Q: What are the target and the starting binder?

A: The target is a DUF2750 domain-containing protein from Pseudomonadota, possibly one domain of it: MIENSPIPLIDKLVKEKNFVLLTWDARYSSGAWACCLPYLNQCEVVYEASEDGDTLMIPKMEYLLNTNWLPIMDGSSAMDALEKLETRLATLPTDFLADNDWINATDEAINYLSRISKKYEDDDGGMDGKLKPLPIDYREIKFPQGLS

The binder is a 65-residue minibinder: LKEDYTVDVYPKRDDDGEISGYKFIATDENGRIKLIHYQENITEEEIIAFIKKLFGDDVTINLHD

Modelled complex:
């Protein structure tokens, strides 16, 4: 029984869904990042995006932070990032943690992140600014076909 | 994150061999990695305290060179 866990929803993801939790101090600030994803290599994709030393870090991380159902957050410390991530998870319907559609949508969003760099490199004429976060209802997500 | 985890702590060393930070890896009973943490400019005592806050005071912690 996890009675004193500061992050009980994250604990549940790790134990019941076999998610991997990665936390690290930020390269470009005094803060930290946390992500909790189905696979270690997905966490590494987020880590690499946060470490990108040019303009691509900004749109990638803004996309992730503004997508309110993704288990990725920043904070002023590793513990702060974890607590904010816990809060984000608490805003999801109770059945989300058992929902394979949410897990699949998360996997697709992380894979889409690697294609964001290619889209920015290939189509600089149609992008006015920041990538828009995915819809609140992750079950209705449609990824651009040309990026698959 | 209590129960059946083993936490292995490794120093991160700079080019001069001086400790610049720490990393820890938590693995479950099957050897699968469940949590990784990287941090610069943290002491051994501080990262151990962080580990115990996450996993509880009774967690197995292995300190490495």
């Amino acid at each position: 029984m996890i009675e004193n866990s500061p992050i009980p929803l994250i604990d549940k993801l790790v134990k019941e869904k076999n998610f991997v939790l990665l936390t690290w101090d930020a390269r470009y600030s005094s803060g930290a990042w946390a992500c909790c994803l189905p696979y270690l290599n997905q966490c590494e994709v987020v880590y690499e995006a946060s470490e990108d030393g040019d303009t691509l870090m900004i749109p990638k991380m803004e996309y992730l932070l503004n997508t309110n159902w993704l288990p990725i957050m920043d904070g002023s410390s590793a513990m702060d990032a974890l607590e904010k991530l816990e809060t984000r998870l608490a805003t999801l319907p109770t059945d989300f943690l058992a929902d394979n559609d949410w897990i699949n949508a998360t996997d697709e969003a992380i894979n889409y992140l690697s294609r964001i760099s290619k889209k920015y490199e290939d189509d600089d004429g149609g992008m006015d600014g920041k990538l828009k976060p995915l819809p609140i209802d992750y079950r209705e997500i449609k990824f651009p076909q040309g990026l698959s | 994150l209590k129960e059946d985890y083993t936490v292995d702590v490794y120093p991160k060393r700079d080019d001069d061999g001086e400790i610049s930070g720490y990393k820890f890896i938590a693995t479950d009973e099957n050897g699968r990695i469940k949590l990784i943490h990287y941090q610069e400019n943290i002491t051994e005592e501080e990262i151990i305290a962080f580990i115990k806050k996450l996993f509880g005071d009774d967690v197995t912690i292995n300190l490495h060179d």

Q: Where do they meet?

A: The binder's third strand pairs with a target strand, backbone to backbone, at Leu21, Thr23 and Asp25. The binder's helix lies against target Ala78, Met79 and Leu82, and its N-terminus reaches target Asp11, Val14 and Lys15. All structures and outcomes here come from computation, not experiment. Each candidate makes swaps in the incumbent, the best binder so far, and is compared with it.

Q: The first candidate has Glu40→Asp and Phe50→Ala. Glu40 makes a backbone hydrogen bond to target Asp25, and Phe50 covers target Ala78, Met79 and Leu82. Is it predicted to bind more tightly?

A: No, far more weakly, and the starting design stays. No reliable binding position emerges. Losing the ring from that hydrophobic patch is the likelier cause, though the swaps are not separated.

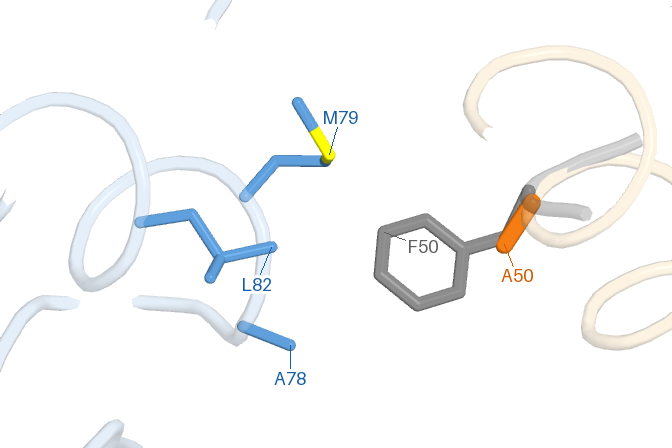
Phe50→Ala beside target Ala78, Met79 and Leu82, with the old side chain gray, the new one orange and target residues blue. In every panel, a dashed line is a polar contact in that particular model; the description keeps to bonds found in a majority of the models.

Q: Tyr38 rests against target Leu22 and Trp24 and pairs with the target backbone at Thr23 and Asp25, while Glu40 bonds to Asp25. Does Tyr38→Glu with Glu40→Gln bind more tightly or more loosely?

A: Neither; predicted binding is about the same, so the incumbent stays. The ring's contacts vanish but the backbone bonds survive, suggesting that strand pairing matters more here.

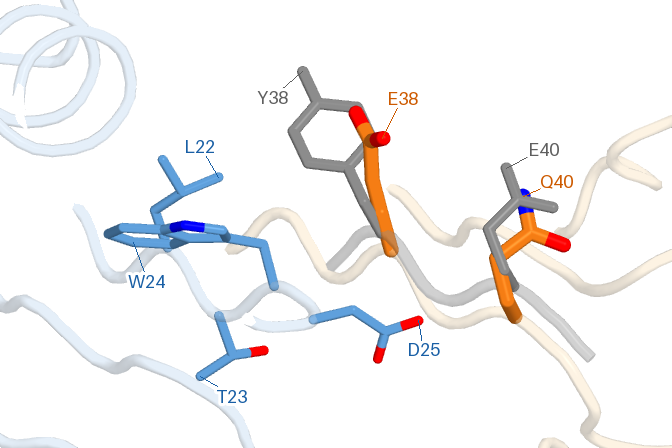
Tyr38→Glu and Glu40→Gln with target Leu22, Thr23, Trp24 and Asp25.

Q: Lys34 touches target Val14, hydrogen-bonds to Asn18 and pairs with Leu21. Suppose Lys34→Ser comes in with Glu40→Met, at the link to target Asp25. What happens?

A: Little change is predicted, and neither swap is kept. Ser34 gives up target Val14 and Asn18, but both positions keep their backbone bonds, which again appear to do the work.

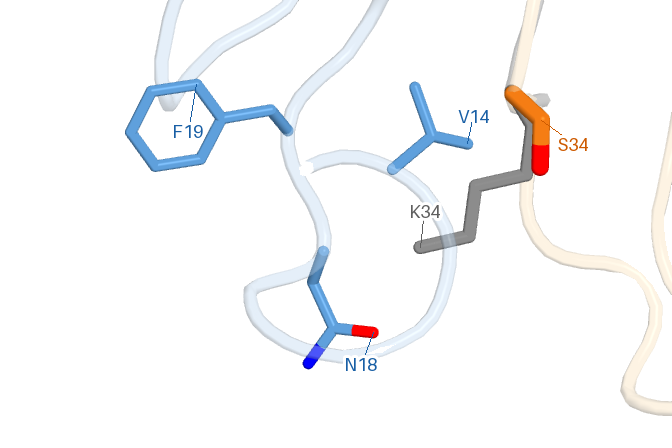
Lys34→Ser near target Val14, Asn18 and Phe19.

Q: Leu35 lies against target Leu21, and Lys53 against target Met79. Weaker or stronger: Leu35→Ser with Lys53→Tyr?

A: Stronger, by prediction, and this becomes the incumbent. Ser35 still touches target Leu21, and Tyr53 reaches Pro6 as well as Met79. Binder His37 gains contact with target Leu21 and Glu40 with Asp25, while Leu54 loses Met79. The broader ring or a closer strand fit could be responsible.

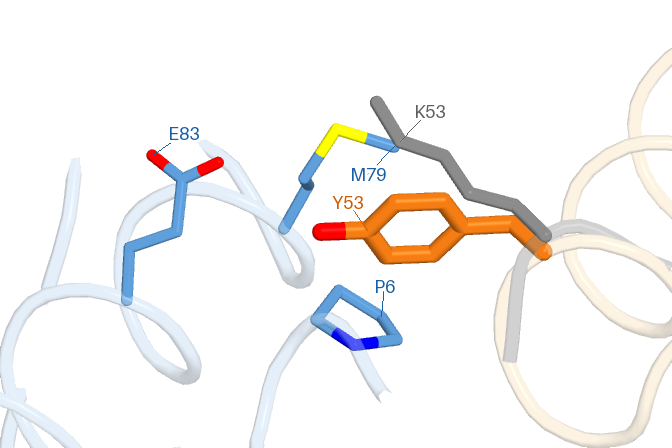
Lys53→Tyr near target Pro6, Met79 and Glu83.

Q: Lys2 has no lasting target contact, and Tyr38 still leans on target Leu22 and Trp24. Should I expect Lys2→Arg with Tyr38→Glu to boost binding?

A: Yes, a boost is predicted, and both carry forward. Arg2 finds no steady partner, and Glu38 keeps only the backbone pairing. Binder Ser35 now hydrogen-bonds to the backbone of target Leu21 and Gln39 touches Asp25, while His37 and Glu40 lose some packing. The strand may seat better, but Glu38 brought no gain in its earlier pairing, so the credit is uncertain.

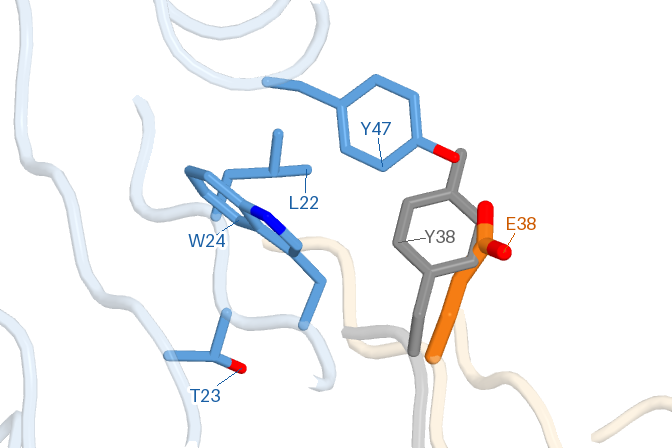
Tyr38→Glu with target Leu22, Thr23, Trp24 and Tyr47.

Q: Glu38 pairs with target Thr23 and Asp25, and Glu40 has its backbone bond to Asp25. Up, down or flat: Glu38→Gln with Glu40→Pro?

A: Down, in the prediction, so both are dropped. Gln38 keeps the pairing and adds a hydrogen bond to target Tyr47, but Pro40 merely touches Asp25. Proline has no backbone NH to donate, which plausibly frays this end of the strand.

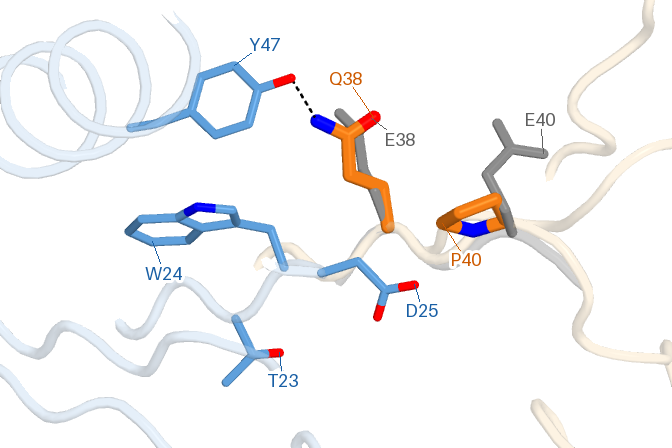
Glu38→Gln and Glu40→Pro with target Thr23, Trp24, Asp25 and Tyr47.

Q: Arg2 has no steady partner, and His37 hydrogen-bonds to target Thr23. Does Arg2→Gln with His37→Arg bind more tightly than the incumbent?

A: No, predicted binding is far weaker, and the incumbent holds. The binder cannot be placed with any certainty. Arginine may be too long for the space beside target Thr23.

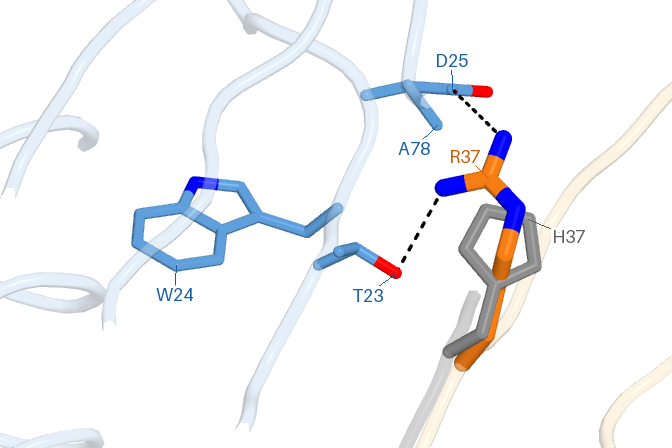
His37→Arg near target Thr23, Trp24, Asp25 and Ala78.

Q: Ile33 grazes target Val20 and Leu40, and Glu38 pairs with target Thr23 and Asp25. Tighter or looser with Ile33→Arg and Glu38→Ile?

A: Much looser, as modelled, and neither is kept. No dependable complex forms, so contacts cannot explain it. A charge beside those hydrophobic residues could be costly, but Ile38 cannot be cleared.

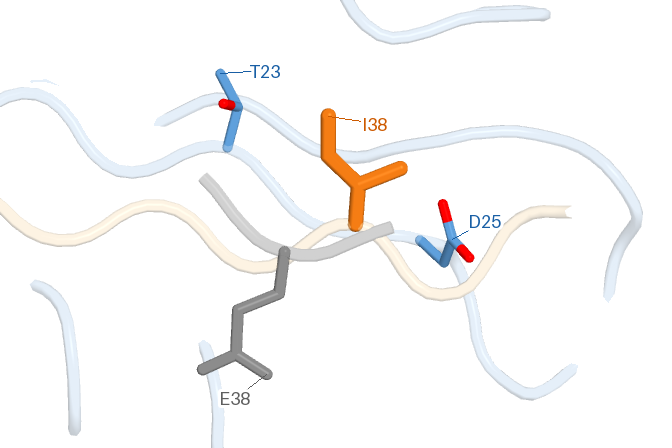
Glu38→Ile, laid onto the earlier design's pose, beside target Thr23 and Asp25.

Q: Suppose Arg2→Phe and Tyr5→Leu are introduced, where Arg2 lacks a stable contact and Tyr5 just brushes target Val14. What happens?

A: Hardly any change is expected, and the incumbent stays. Phe2 settles against target Asp11 and Val14, while Leu5 holds no contact. The changes may cancel, or this loop may contribute little.

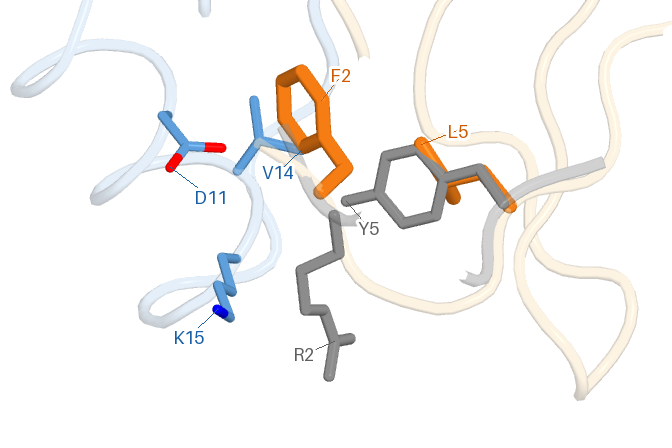
Arg2→Phe and Tyr5→Leu near target Asp11, Val14 and Lys15.

Q: In the incumbent, Leu1 has no consistent contact, and Gln39 lies against target Asp25. Weaker or stronger: Leu1→Lys with Gln39→Asn?

A: Far weaker, by prediction, so both are discarded. Lys1 finds no partner, Asn39 still touches target Asp25, and binder Tyr53 gains a hydrogen bond to target Glu83. These contacts do not explain the drop.

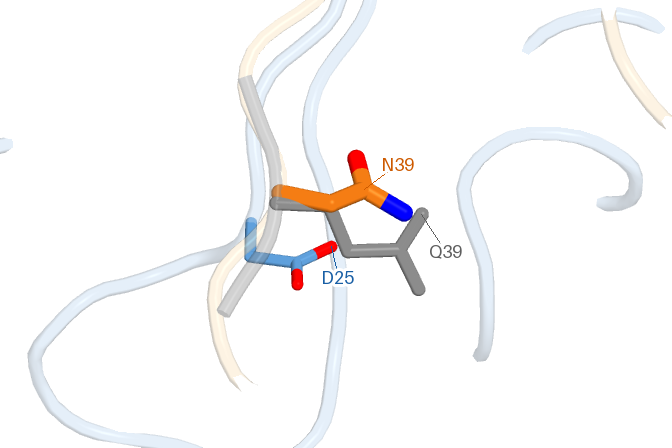
Gln39→Asn beside target Asp25.

Q: His37 bonds to target Thr23, and Gln39 touches target Asp25. Should I expect a boost from His37→Arg with Gln39→Met?

A: No, expect a steep decline; the incumbent remains. The model finds no convincing arrangement. Arg37 has now given this result with different partners, which strengthens the suspicion against it.

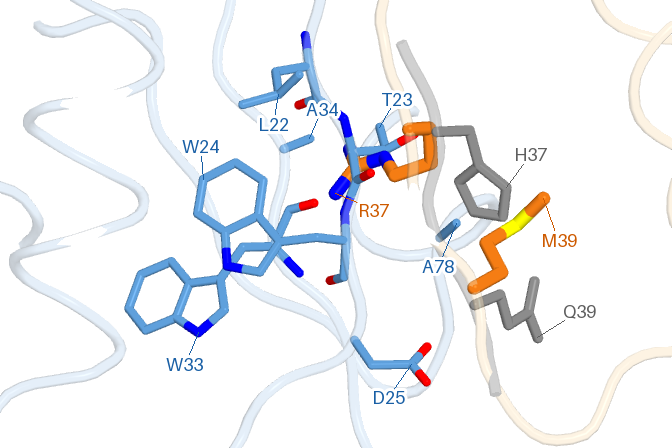
His37→Arg and Gln39→Met, laid onto the earlier design's pose, near target Thr23, Trp24, Asp25 and Ala78.

Q: Ser35 touches target Leu21 and bonds to its backbone, and His37 bonds to target Thr23. Up, down or flat: Ser35→Gly with His37→Ser?

A: Down, as computed, and neither carries forward. Ser37 keeps a bond to target Thr23, but Gly35 only skims Val20 and Leu21, and binder Gln39 moves from target Asp25 to Ala78. Glycine lacks the hydroxyl and favors strands poorly, so the pairing may loosen.

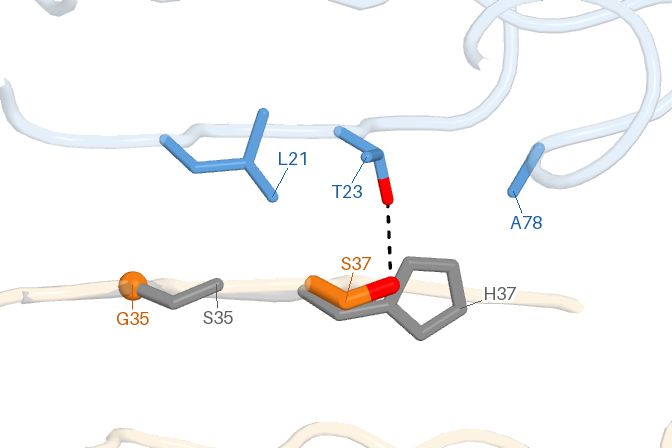
His37→Ser and Ser35→Gly with target Leu21, Thr23 and Ala78.

Q: Lys34 meets target Val14, Asn18 and Leu21, and Phe50 covers target Ala78, Met79 and Leu82. Does Lys34→Gln with Phe50→Tyr bind more tightly?

A: No, the prediction is far weaker, and the incumbent stands. Gln34 loses target Asn18, while Tyr50 keeps the same neighbors. Binder Ser35 loses its bond to target Leu21 and Gln39 leaves Asp25, though His37 gains packing. Since Ser34 lost Asn18 without evident cost, a hydroxyl in the hydrophobic patch seems the likelier problem.

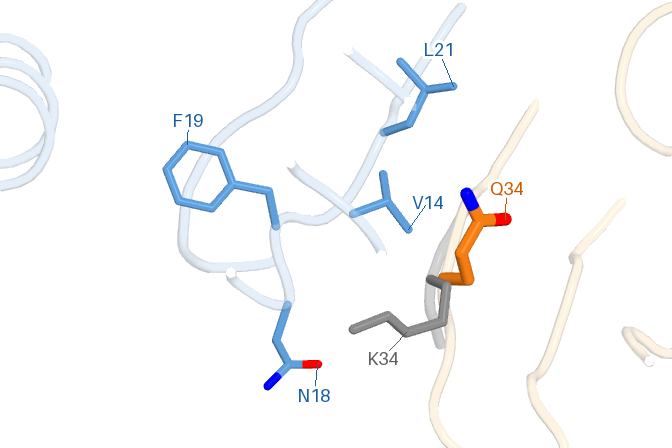
Lys34→Gln near target Val14, Asn18, Phe19 and Leu21.

Q: Lys34 has those same contacts, and Leu54 lightly touches target Ile7 and Leu82. Tighter or looser with Lys34→Leu and Leu54→Phe?

A: Much looser, in the model, so neither is kept. Leu34 loses target Asn18, Phe54 presses against Ile7, Ile10 and Leu21, and the binder shifts. The bulkier ring may force that move.

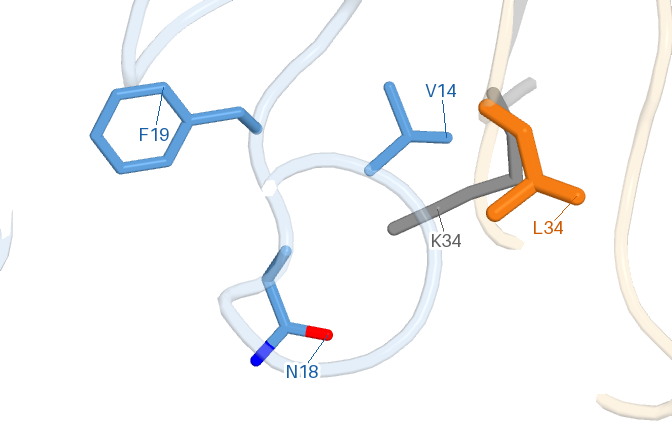
Lys34→Leu near target Val14, Asn18 and Phe19.

Q: Suppose His37→Asn and Gln39→Arg are introduced, at the bond to target Thr23 and the contact with Asp25. What happens?

A: Binding is predicted to weaken sharply, leaving the incumbent in place. Yet Asn37 keeps the bond, and Arg39 forms a salt bridge with target Asp25 and touches Ala78. The contacts offer no explanation, though histidine's shape may matter beyond its hydrogen bond.

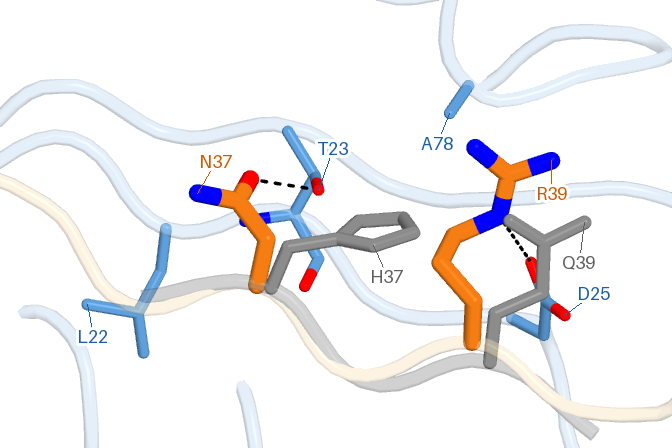
His37→Asn and Gln39→Arg with target Leu22, Thr23, Asp25 and Ala78.

Q: Leu1 has no regular partner, and His37 bonds to target Thr23. Weaker or stronger: Leu1→His with His37→Lys?

A: Far weaker, by prediction, and both are dropped. The binder's placement is unresolved, as with Arg37. A long, positive side chain seems a poor fit here, although the swap at position 1 may contribute.

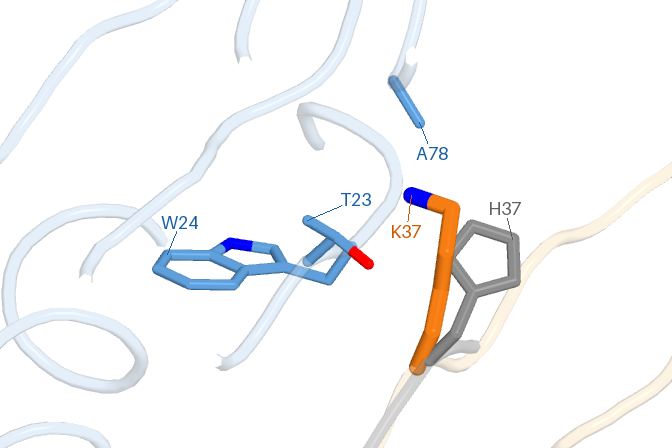
His37→Lys, laid onto the earlier design's pose, near target Thr23, Trp24 and Ala78.

Q: Arg2 makes no lasting contact, and Tyr53 lies against target Pro6 and Met79. Should I expect a boost from Arg2→Ser with Tyr53→Lys?

A: Yes, a gain is predicted, and this becomes the incumbent. Ser2 has no steady partner, the restored Lys53 touches only target Met79, and binder Tyr5 now rests on target Val14. The loop may settle better. The ring at 53 appears dispensable, which hints that Ser35 drove the earlier gain.

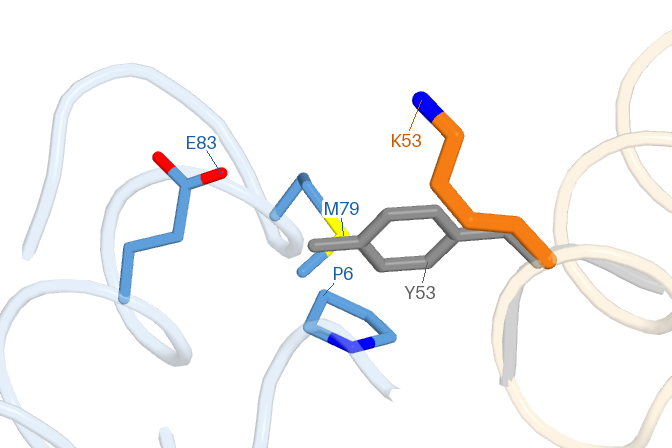
Tyr53→Lys near target Pro6, Met79 and Glu83.

Q: Lys34 now also bonds to the backbone of target Val14, alongside its contacts with Asn18 and Leu21, and Glu38 pairs with target Thr23 and Asp25. Up, down or flat: Lys34→Glu with Glu38→Leu?

A: Down, as predicted, so the incumbent stays. Glu34 loses the hydrogen bonds to target Val14 and Asn18, while Leu38 adds contact with Trp24 and Tyr47. Binder Tyr5 leaves target Val14, and His37 loses a bond to the Thr23 backbone. A carboxylate cannot donate to a backbone carbonyl as lysine can, which may be part of the cost.

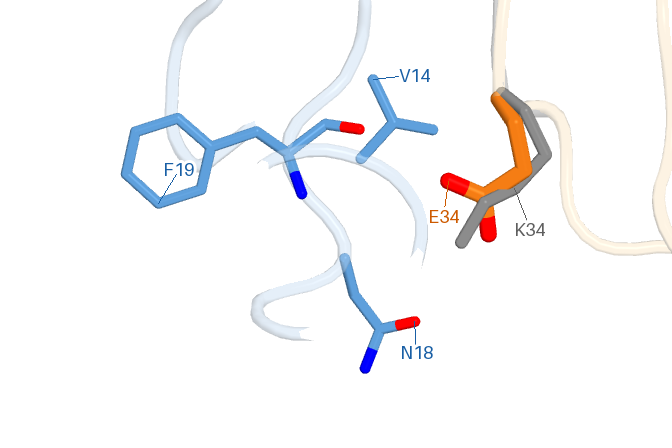
Lys34→Glu near target Val14, Asn18 and Phe19.

Q: Ser35 bonds to the backbone of target Leu21, and Phe50 covers target Ala78, Met79 and Leu82. Does Ser35→Asp with Phe50→Leu bind more tightly?

A: No, predicted binding is far weaker, and neither is kept. Asp35 touches target Leu21 without the bond, and Leu50 only grazes Met79. The binder shifts, and its His37 loses the bond to the target's Thr23 backbone. An underfilled patch and a charge beside Leu21 could both hurt.

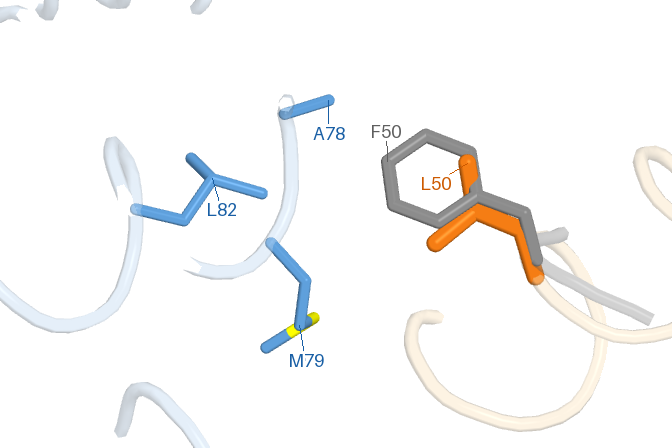
Phe50→Leu beside target Ala78, Met79 and Leu82.

Q: Which design is best overall?

A: The one from the candidate with Arg2→Ser and Tyr53→Lys. Its net changes are Lys2→Ser, Leu35→Ser and Tyr38→Glu, and it is predicted to bind far better than the start, with a confidently modelled interface: LSEDYTVDVYPKRDDDGEISGYKFIATDENGRIKSIHEQENITEEEIIAFIKKLFGDDVTINLHD

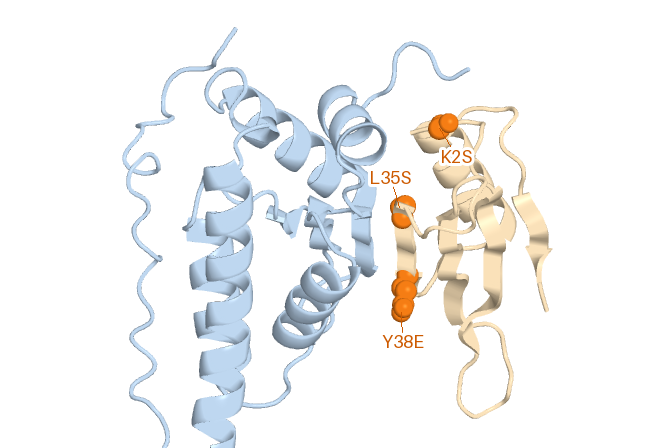
The final complex, target pale blue and binder pale orange, with side chains that differ from the start as orange spheres.

Q: What does this target want from a binder?

A: The predictions favor an unbroken strand, with binder positions 34, 36, 38 and 40 bonding through their backbones to target Leu21, Thr23 and Asp25. Along it they favor a small hydrogen-bond donor, serine, at 35, the unchanged Ile36 against target Leu22, histidine at 37 facing Thr23, and glutamine at 39. Lysine suits 34, though serine appears tolerated, and glutamate serves at 38 without any ring. On the helix they favor Phe50 over target Ala78, Met79 and Leu82, flanked by Lys53 and Leu54. Position 2 accepts varied side chains.

They disfavor long positive residues at 37, glycine or aspartate at 35, proline at 40, a smaller or more polar residue at 50, and extra bulk at 54. Every swap came paired, so these preferences are inferences. Added contacts alone are a poor guide; preserving the strand pairing and the fit of the helix looks more important.